# Substitutions in a minibinder against bacterial ribosomal protein bL28

The target was the bacterial large ribosomal subunit protein bL28.

Target sequence: MSRKCAVTGKGVQTGNNVSHANNKSRRRWLPNLQETSLLSDTLGRMVRLRLSTNGIRTIEHKGGLDAALLDIPDARLNQDARRVKKQIQKAIEAKKATA

Starting binder sequence: SEYERMLRALERLARRRPDNEPARAMLEYFREMLERGEEPSPEFFFFIRQIRRFLRRERAREQ

In silico complex, binder last:
Amino acid sequence: MSRKCAVTGKGVQTGNNVSHANNKSRRRWLPNLQETSLLSDTLGRMVRLRLSTNGIRTIEHKGGLDAALLDIPDARLNQDARRVKKQIQKAIEAKKATA
Amino acid sequence: SEYERMLRALERLARRRPDNEPARAMLEYFREMLERGEEPSPEFFFFIRQIRRFLRRERAREQ
Repeated sequence: MSRKCAVTGKGVQTGNNVSHANNKSRRRWLPNLQETSLLSDTLGRMVRLRLSTNGIRTIEHKGGLDAALLDIPDARLNQDARRVKKQIQKAIEAKKATA
Repeated sequence: SEYERMLRALERLARRRPDNEPARAMLEYFREMLERGEEPSPEFFFFIRQIRRFLRRERAREQ
């Protein structure tokens, strides 16, 4: 379960607390995360990430998914984004080895 | 419509360049979106911008 925007680090705080739930009140705390498909030129495929509107804007500003993930520190990325970043880095290194 | 023209352009690109993996990936995804009848949303418009940017870039490369 992705709890944070892939690139801004904004997300729901999770607590393991009381067993009874009040679902209506908790929802207004959640950021507006949306499942978004982005092209990775390096990987040659579409990649799905959960992004906020600010996350989408950041990716566009930095010039696309690949450029954005390479520019953003790992500490700010969620687990899914870090996984994709590693794949991108590996693909770039593989292309250098054959140049 | 504009979306049909974009779809046709992407289809032509994928046919001309069968080795262009990004073009095929975008084509498959775009077809799925159109088949589902996606409602306008920030994600939909973002994807449309990605296609426009991609097609513009690929046309420039071929010239």

All structures and binding effects reported here were predicted by computation, not measured.

## 1. Binder positions 21, 29 and 51

The first mutant combined Glu21 to Ala, Tyr29 to His and Ile51 to Val, and its predicted affinity was essentially unchanged. In the starting design, Glu21 lay against target Gly44, while Tyr29 hydrogen-bonded to target Ser37 and touched target Met46. Neither replacement kept a stable contact, but Val51 newly reached target Leu39. The binder also sat differently on the target, so the tie did not show that the lost contacts were dispensable in the original arrangement. The starting design was retained.

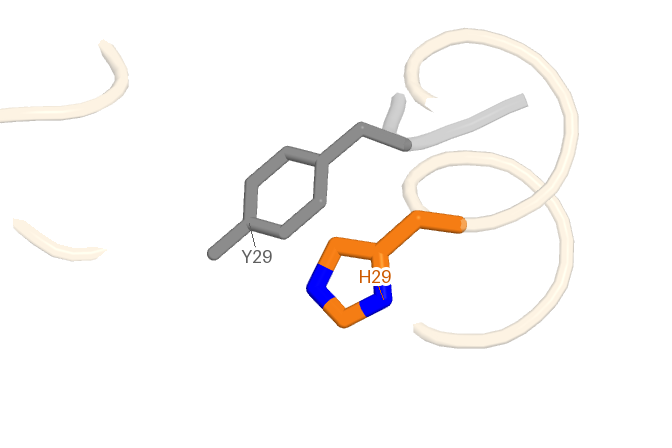
Tyr29 to His, with the old binder overlaid on the new pose, the old side chain gray and the new one orange; target residues, blue in these close-ups, are too distant to appear. These views use one predicted model apiece and draw its polar contacts as dashes; the text follows the consensus of the predictions, so the two can differ.

## 2. Binder positions 21, 40 and 46

Glu21 to Ala, Pro40 to Gly and Phe46 to Leu together gave a better predicted binder. Ala21 preserved the contact with target Gly44, and loop position 40 stayed clear of the target. On the binder's third helix, Phe46 had spanned target Thr36, Leu38, Ile56 and Glu60, whereas Leu46 rested on Ile56. Binder Gln50 gained a contact with target Leu38, and binder Glu43 drew away from target Gln34. The smaller leucine may have let the helix settle more comfortably, although no substitution could be credited alone. This mutant became the best design so far.

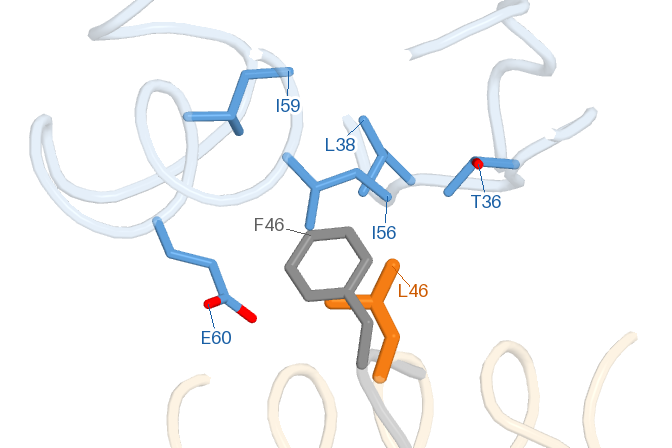
Phe46 to Leu, with target Thr36, Leu38, Ile56, Ile59 and Glu60.

## 3. Binder positions 46 and 54

With Leu46 to Asp and Phe54 to Ser, the binder was far less likely to bind, by the model. Leu46 had covered target Ile56 and Phe54 had covered target Leu39, but the mutant could not be placed reliably on the target. Both substitutions exchanged hydrophobic side chains for small polar ones, which probably suited these nonpolar surfaces poorly. Asp46 would also have put a negative charge near target Glu60. Neither was kept.

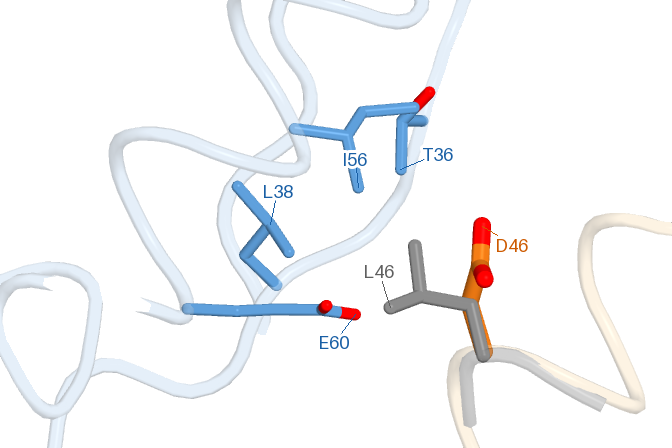
Leu46 to Asp, with target Thr36, Leu38, Ile56 and Glu60.

## 4. Binder positions 50, 53 and 57

Gln50 to Asp, Arg53 to Lys and Arg57 to His sharply decreased predicted affinity, and no dependable arrangement of the complex emerged. Gln50 had hydrogen-bonded to the backbone of target Ser37 and Leu39, Arg57 had formed a salt bridge with target Asp41, and Arg53 had only grazed target Glu60. Aspartate is shorter than glutamine and lacks its hydrogen-bond donor, while histidine is usually uncharged. The third helix had therefore probably lost polar anchors, and the mutant was discarded.

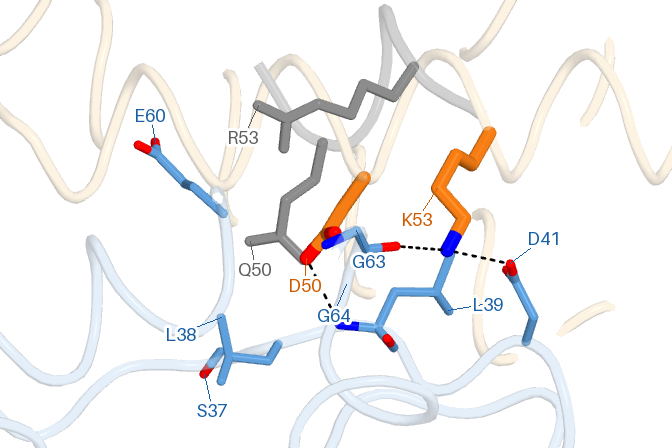
Gln50 to Asp and Arg53 to Lys, with target Ser37, Leu38, Leu39, Asp41, Glu60, Gly63 and Gly64.

## 5. Binder positions 22 and 26

The calculation favored the next pair, Pro22 to Ala and Met26 to Ala, both on the second helix. Pro22 had touched target Leu39, Asp41 and Gly44, of which Ala22 kept only Asp41. Ala26, like the methionine before it, met target Leu39.

The gains appeared on the third helix. Binder Arg53 now hydrogen-bonded to the backbone of target Glu60 and lay against target Gly63, while binder Arg57 hydrogen-bonded to the Gly63 backbone. Less bulk on one helix may have allowed its neighbor a closer approach. Both alanines were carried forward.

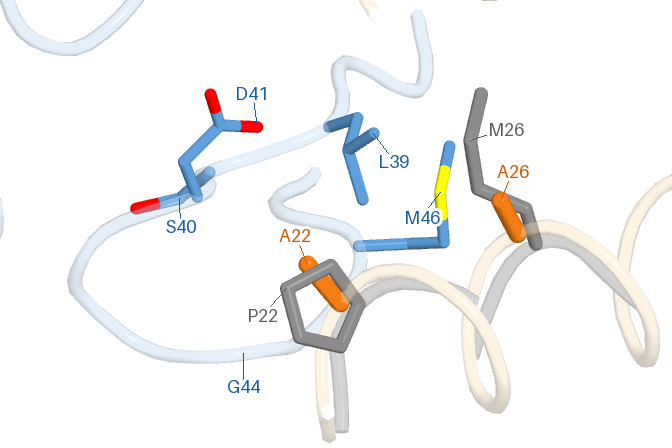
Pro22 to Ala and Met26 to Ala, with target Leu39, Ser40, Asp41, Gly44 and Met46.

## 6. Binder positions 46, 47 and 50

A mutant carrying Leu46 to Phe, Phe47 to Met and Gln50 to Tyr was a poorer predicted binder. Phe46 added target Leu38 to the Ile56 and Glu60 contacts that leucine had been making. Tyr50 lay along target Leu38, Leu39 and Gly64 and hydrogen-bonded to the backbone of target Leu39 and Leu65, but lacked glutamine's bond to target Ser37. Binder Tyr29 also lost its bond to Ser37, and Met47 merely brushed that serine, where Phe47 had rested on target Met46. The wider reach of the new rings apparently did not offset these losses, and the mutant was dropped.

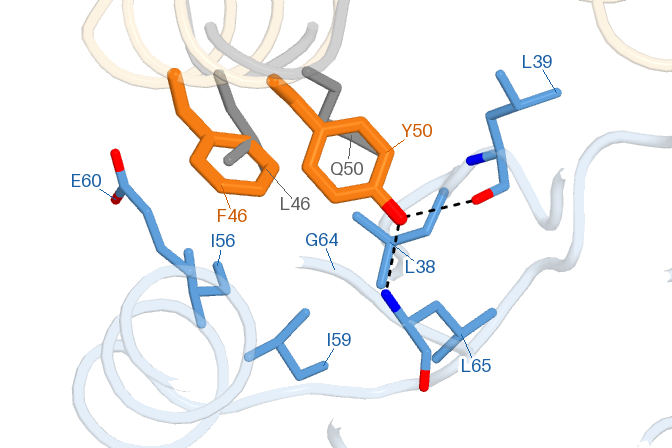
Gln50 to Tyr and Leu46 to Phe, with target Leu38, Leu39, Ile56, Ile59, Glu60, Gly64 and Leu65.

## 7. Binder positions 21 and 54

Predicted affinity decreased greatly with Ala21 to Ile and Phe54 to Lys. Ile21 still touched target Gly44. Phe54 had lain across target Leu39 and Asp41, whereas Lys54 formed a salt bridge with Asp41 and left Leu39. Binder Ala22 and Leu46 gained contacts with target Leu39 and Leu38, respectively, while binder Ala25 lost target Arg45. A surface salt bridge was plausibly a poor exchange for aromatic cover over a leucine, though the bulkier Ile21 may have contributed. The best design so far stood.

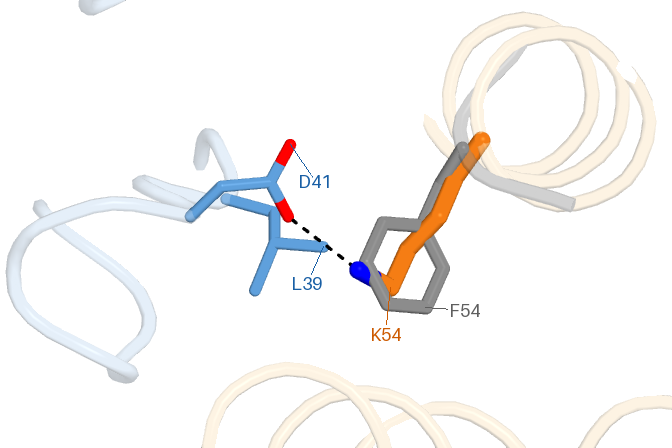
Phe54 to Lys, with target Leu39 and Asp41.

## 8. Binder positions 21, 22 and 53

Ala21 to Tyr, Ala22 to Val and Arg53 to Ser were strongly disfavored by the calculation, which left the binder's placement uncertain. The alanines had sat against target Gly44 and Asp41, where larger side chains may have caused crowding. Serine was probably too short to reach the backbone of target Glu60 or to touch target Gly63 as Arg53 had. These possible causes could not be separated, and none of the substitutions was adopted.

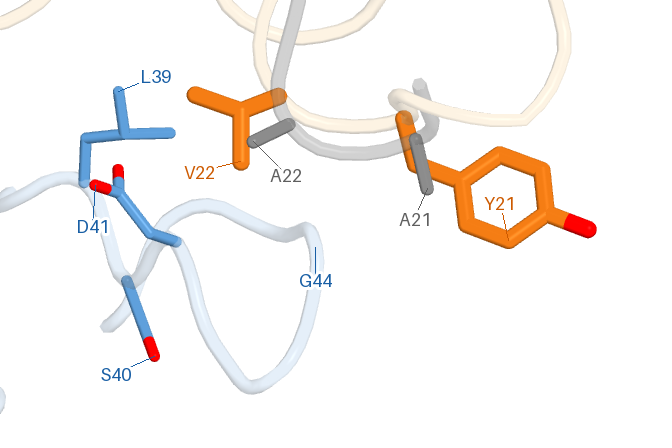
Ala22 to Val and Ala21 to Tyr, with the mutant overlaid on the earlier design's pose beside target Leu39, Ser40, Asp41 and Gly44.

## 9. Binder positions 35 and 41

Glu35 to Arg and Ser41 to Thr made the binder more likely to bind, by the model. Neither position, on the second helix and the following loop respectively, had a stable target contact before or after. The contacts thus offered no explanation, although an effect on the binder's own fold or charge was possible. This mutant became the best design so far.

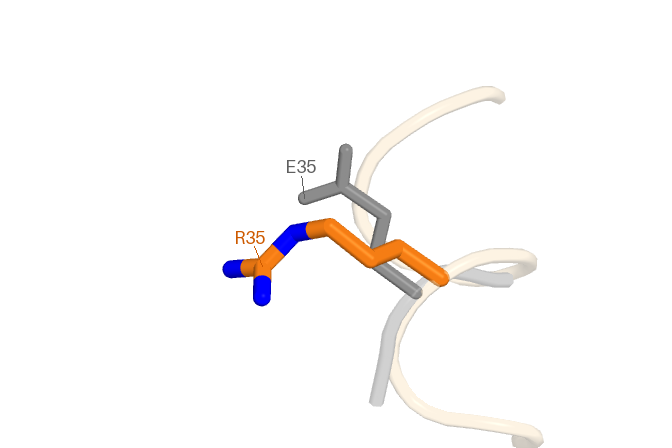
Glu35 to Arg, with no target residue near enough to be drawn.

## 10. Binder positions 29 and 58

After Tyr29 to Gln and Glu58 to Arg, predicted affinity decreased. Gln29 still touched target Met46 but lost tyrosine's packing and hydrogen bond at target Ser37. Arg58 came marginally into contact with target Asp41, which Glu58 had not engaged, and the salt bridge from binder Arg57 to that aspartate disappeared. The adjacent arginines may have competed, and either lost interaction could have mattered. The substitutions were not retained.

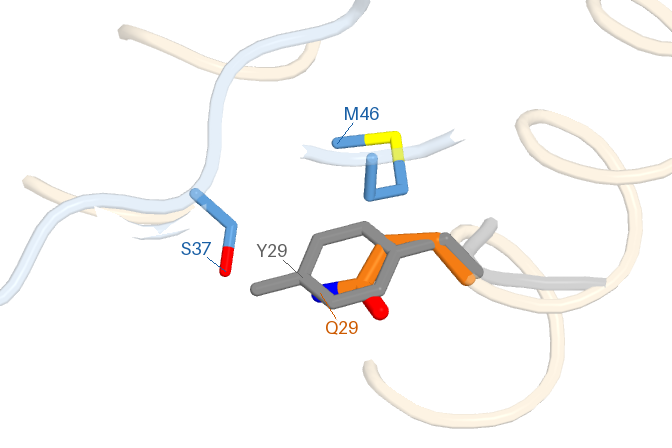
Tyr29 to Gln, with target Ser37 and Met46.

## 11. Binder positions 3, 6 and 51

The combination of Tyr3 to Ala, Met6 to Leu and Ile51 to Val increased predicted affinity. Positions 3 and 6, on the first helix, had no stable target contact in either design, and Val51 gave up isoleucine's faint contact with target Leu39. Nothing at the interface accounted for the gain, which may have reflected packing within the binder. All three substitutions were carried forward.

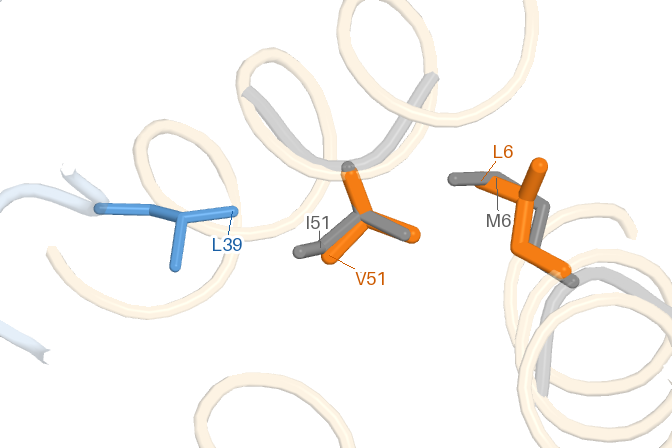
Ile51 to Val and Met6 to Leu, with target Leu39.

## 12. Binder positions 9 and 12

Ala9 to Gly and Arg12 to Asp left the binder about as likely to bind, by the model. Both positions were on the first helix and did not engage the target before or after. Glycine and aspartate generally weaken helices, but no clear cost appeared here. The best design so far was unchanged.

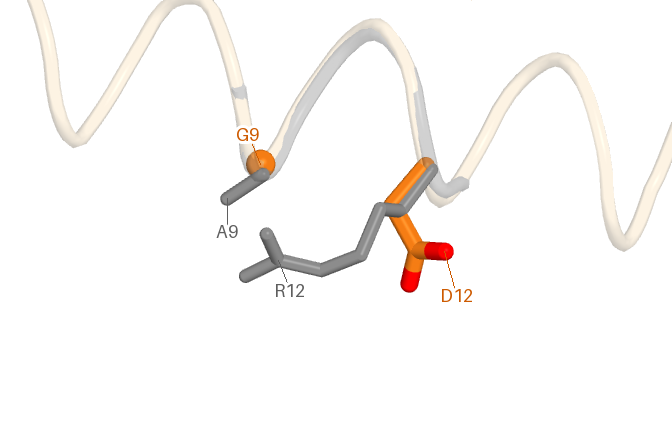
Ala9 to Gly and Arg12 to Asp, with no target residue within drawing range.

## 13. Binder positions 22, 43 and 57

Ala22 to Glu, Glu43 to Lys and Arg57 to Lys produced a much poorer predicted binder, with no well-defined position on the target. Ala22 had touched target Asp41, so a glutamate there probably brought both bulk and charge repulsion. Lys57 kept the positive charge but may have been unable to engage target Asp41 and the Gly63 backbone at once, as arginine had. Glu43 had been only loosely in touch with target Gln34. The mutant was set aside.

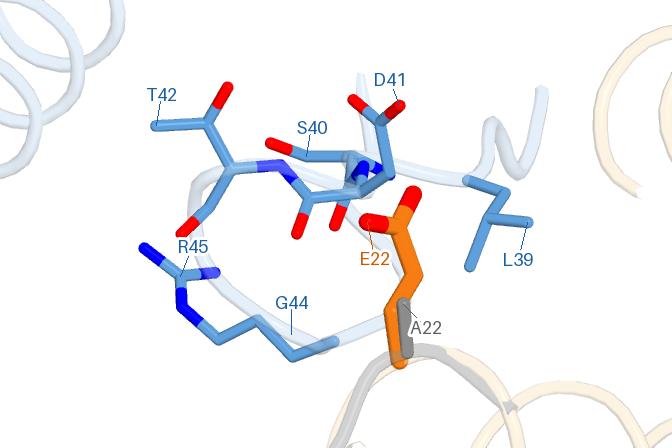
Ala22 to Glu, with the mutant overlaid on the earlier design's pose beside target Leu39, Ser40, Asp41, Thr42, Gly44 and Arg45.

## 14. Binder positions 26, 49 and 53

The calculation heavily disfavored Ala26 to Asn, Arg49 to His and Arg53 to Leu, and no trustworthy complex was obtained. Both arginines had held target Glu60, Arg49 through a salt bridge and Arg53 through a backbone hydrogen bond. Histidine was unlikely to sustain the former, and a leucine side chain could not form the latter. Asn26 also put a polar group where alanine had met target Leu39. None of the three was kept.

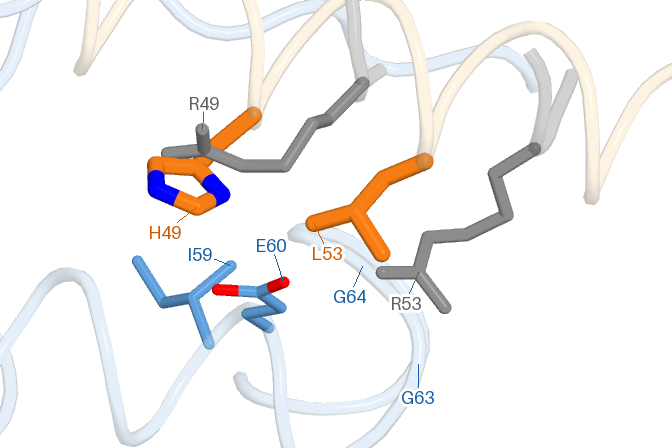
Arg53 to Leu and Arg49 to His, with target Ile59, Glu60, Gly63 and Gly64.

## 15. Binder positions 29, 47 and 49

With Tyr29 to Gly, Phe47 to Trp and Arg49 to Gln, predicted affinity decreased substantially. Gly29 lost tyrosine's contacts with target Ser37 and Met46, although Trp47 now touched both, where Phe47 had touched only Met46. Gln49 remained against target Glu60 without the salt bridge.

Binder Ala21, Ala22 and Ala25 lost target Gly44, Asp41 and Arg45, respectively, suggesting that the second helix had shifted. New contacts from binder Ala25, Phe45 and Leu46 to target Met46, Glu60 and Leu38, in that order, evidently did not compensate. The mutant was not carried forward.

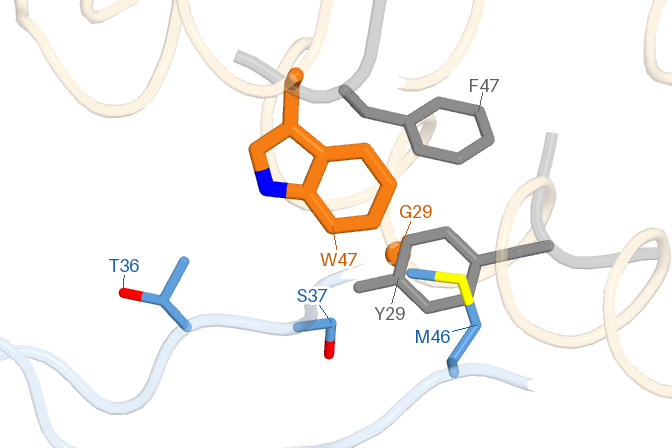
Phe47 to Trp and Tyr29 to Gly, with target Thr36, Ser37 and Met46.

## 16. Binder positions 49 and 53

Arg49 to Glu and Arg53 to His made the binder much less likely to bind, by the model. Glu49 scarcely reached target Glu60, and a salt bridge had given way to like charges. His53 hydrogen-bonded to Glu60, but arginine's bond to that residue's backbone and its contact with target Gly63 were gone. Binder Leu46 also lost contact with Glu60. With only these two arginines replaced, the result suggested that at least one was important. The best design so far was retained.

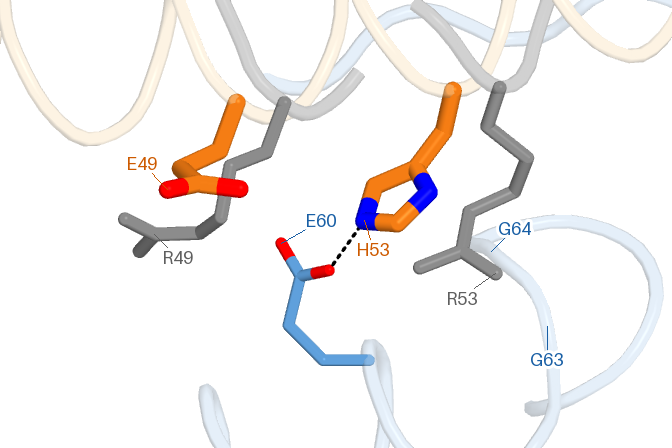
Arg53 to His and Arg49 to Glu, with target Glu60, Gly63 and Gly64.

## The final design and what the predictions favored

Mutant 11 was the best design overall, a far better predicted binder than the starting design, with a confidently modelled interface. It carried the substitutions from mutants 2, 5, 9 and 11.

Final binder sequence: SEAERLLRALERLARRRPDNAAARAALEYFREMLRRGEEGTPEFFLFIRQVRRFLRRERAREQ

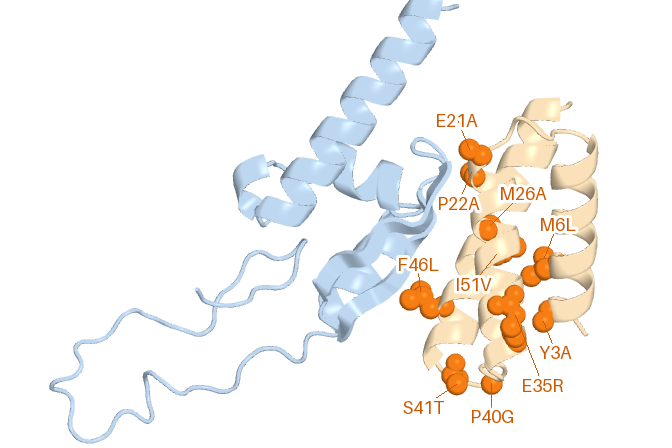
The final complex, with the target pale blue, the binder pale orange and side chains that differ from the start shown as orange spheres.

Because substitutions were always made in groups, the preferences at single positions remained inferences. On the binder's second helix, the predictions favored small side chains, with Ala21, Ala22, Ala25 and Ala26 against target Gly44, Asp41, Arg45 and Leu39, respectively. Binder Tyr29 supplied a ring and a hydroxyl for target Met46 and Ser37, and its one replacement without a predicted cost came with a different binding arrangement.

On the third helix, the predictions favored hydrophobic side chains over the target's nonpolar patches: Leu46 on Ile56, Phe47 on Met46 and Phe54 on Leu39. Between them, binder Gln50 hydrogen-bonded to the target strand backbone at Ser37 and Leu39. Long, positively charged side chains suited the target's acidic residues and nearby backbone, with Arg49 and Arg53 at Glu60, and Arg57 at Asp41 and Gly63.

The calculation disfavored mutants that enlarged the alanines at binder positions 21, 22 or 26, made positions 46 or 54 polar, placed negative charge near target Asp41 or Glu60, or replaced Gln50 or any of the three interface arginines. Extra contacts from larger rings did not rescue predicted affinity when established hydrogen bonds or salt bridges were lost.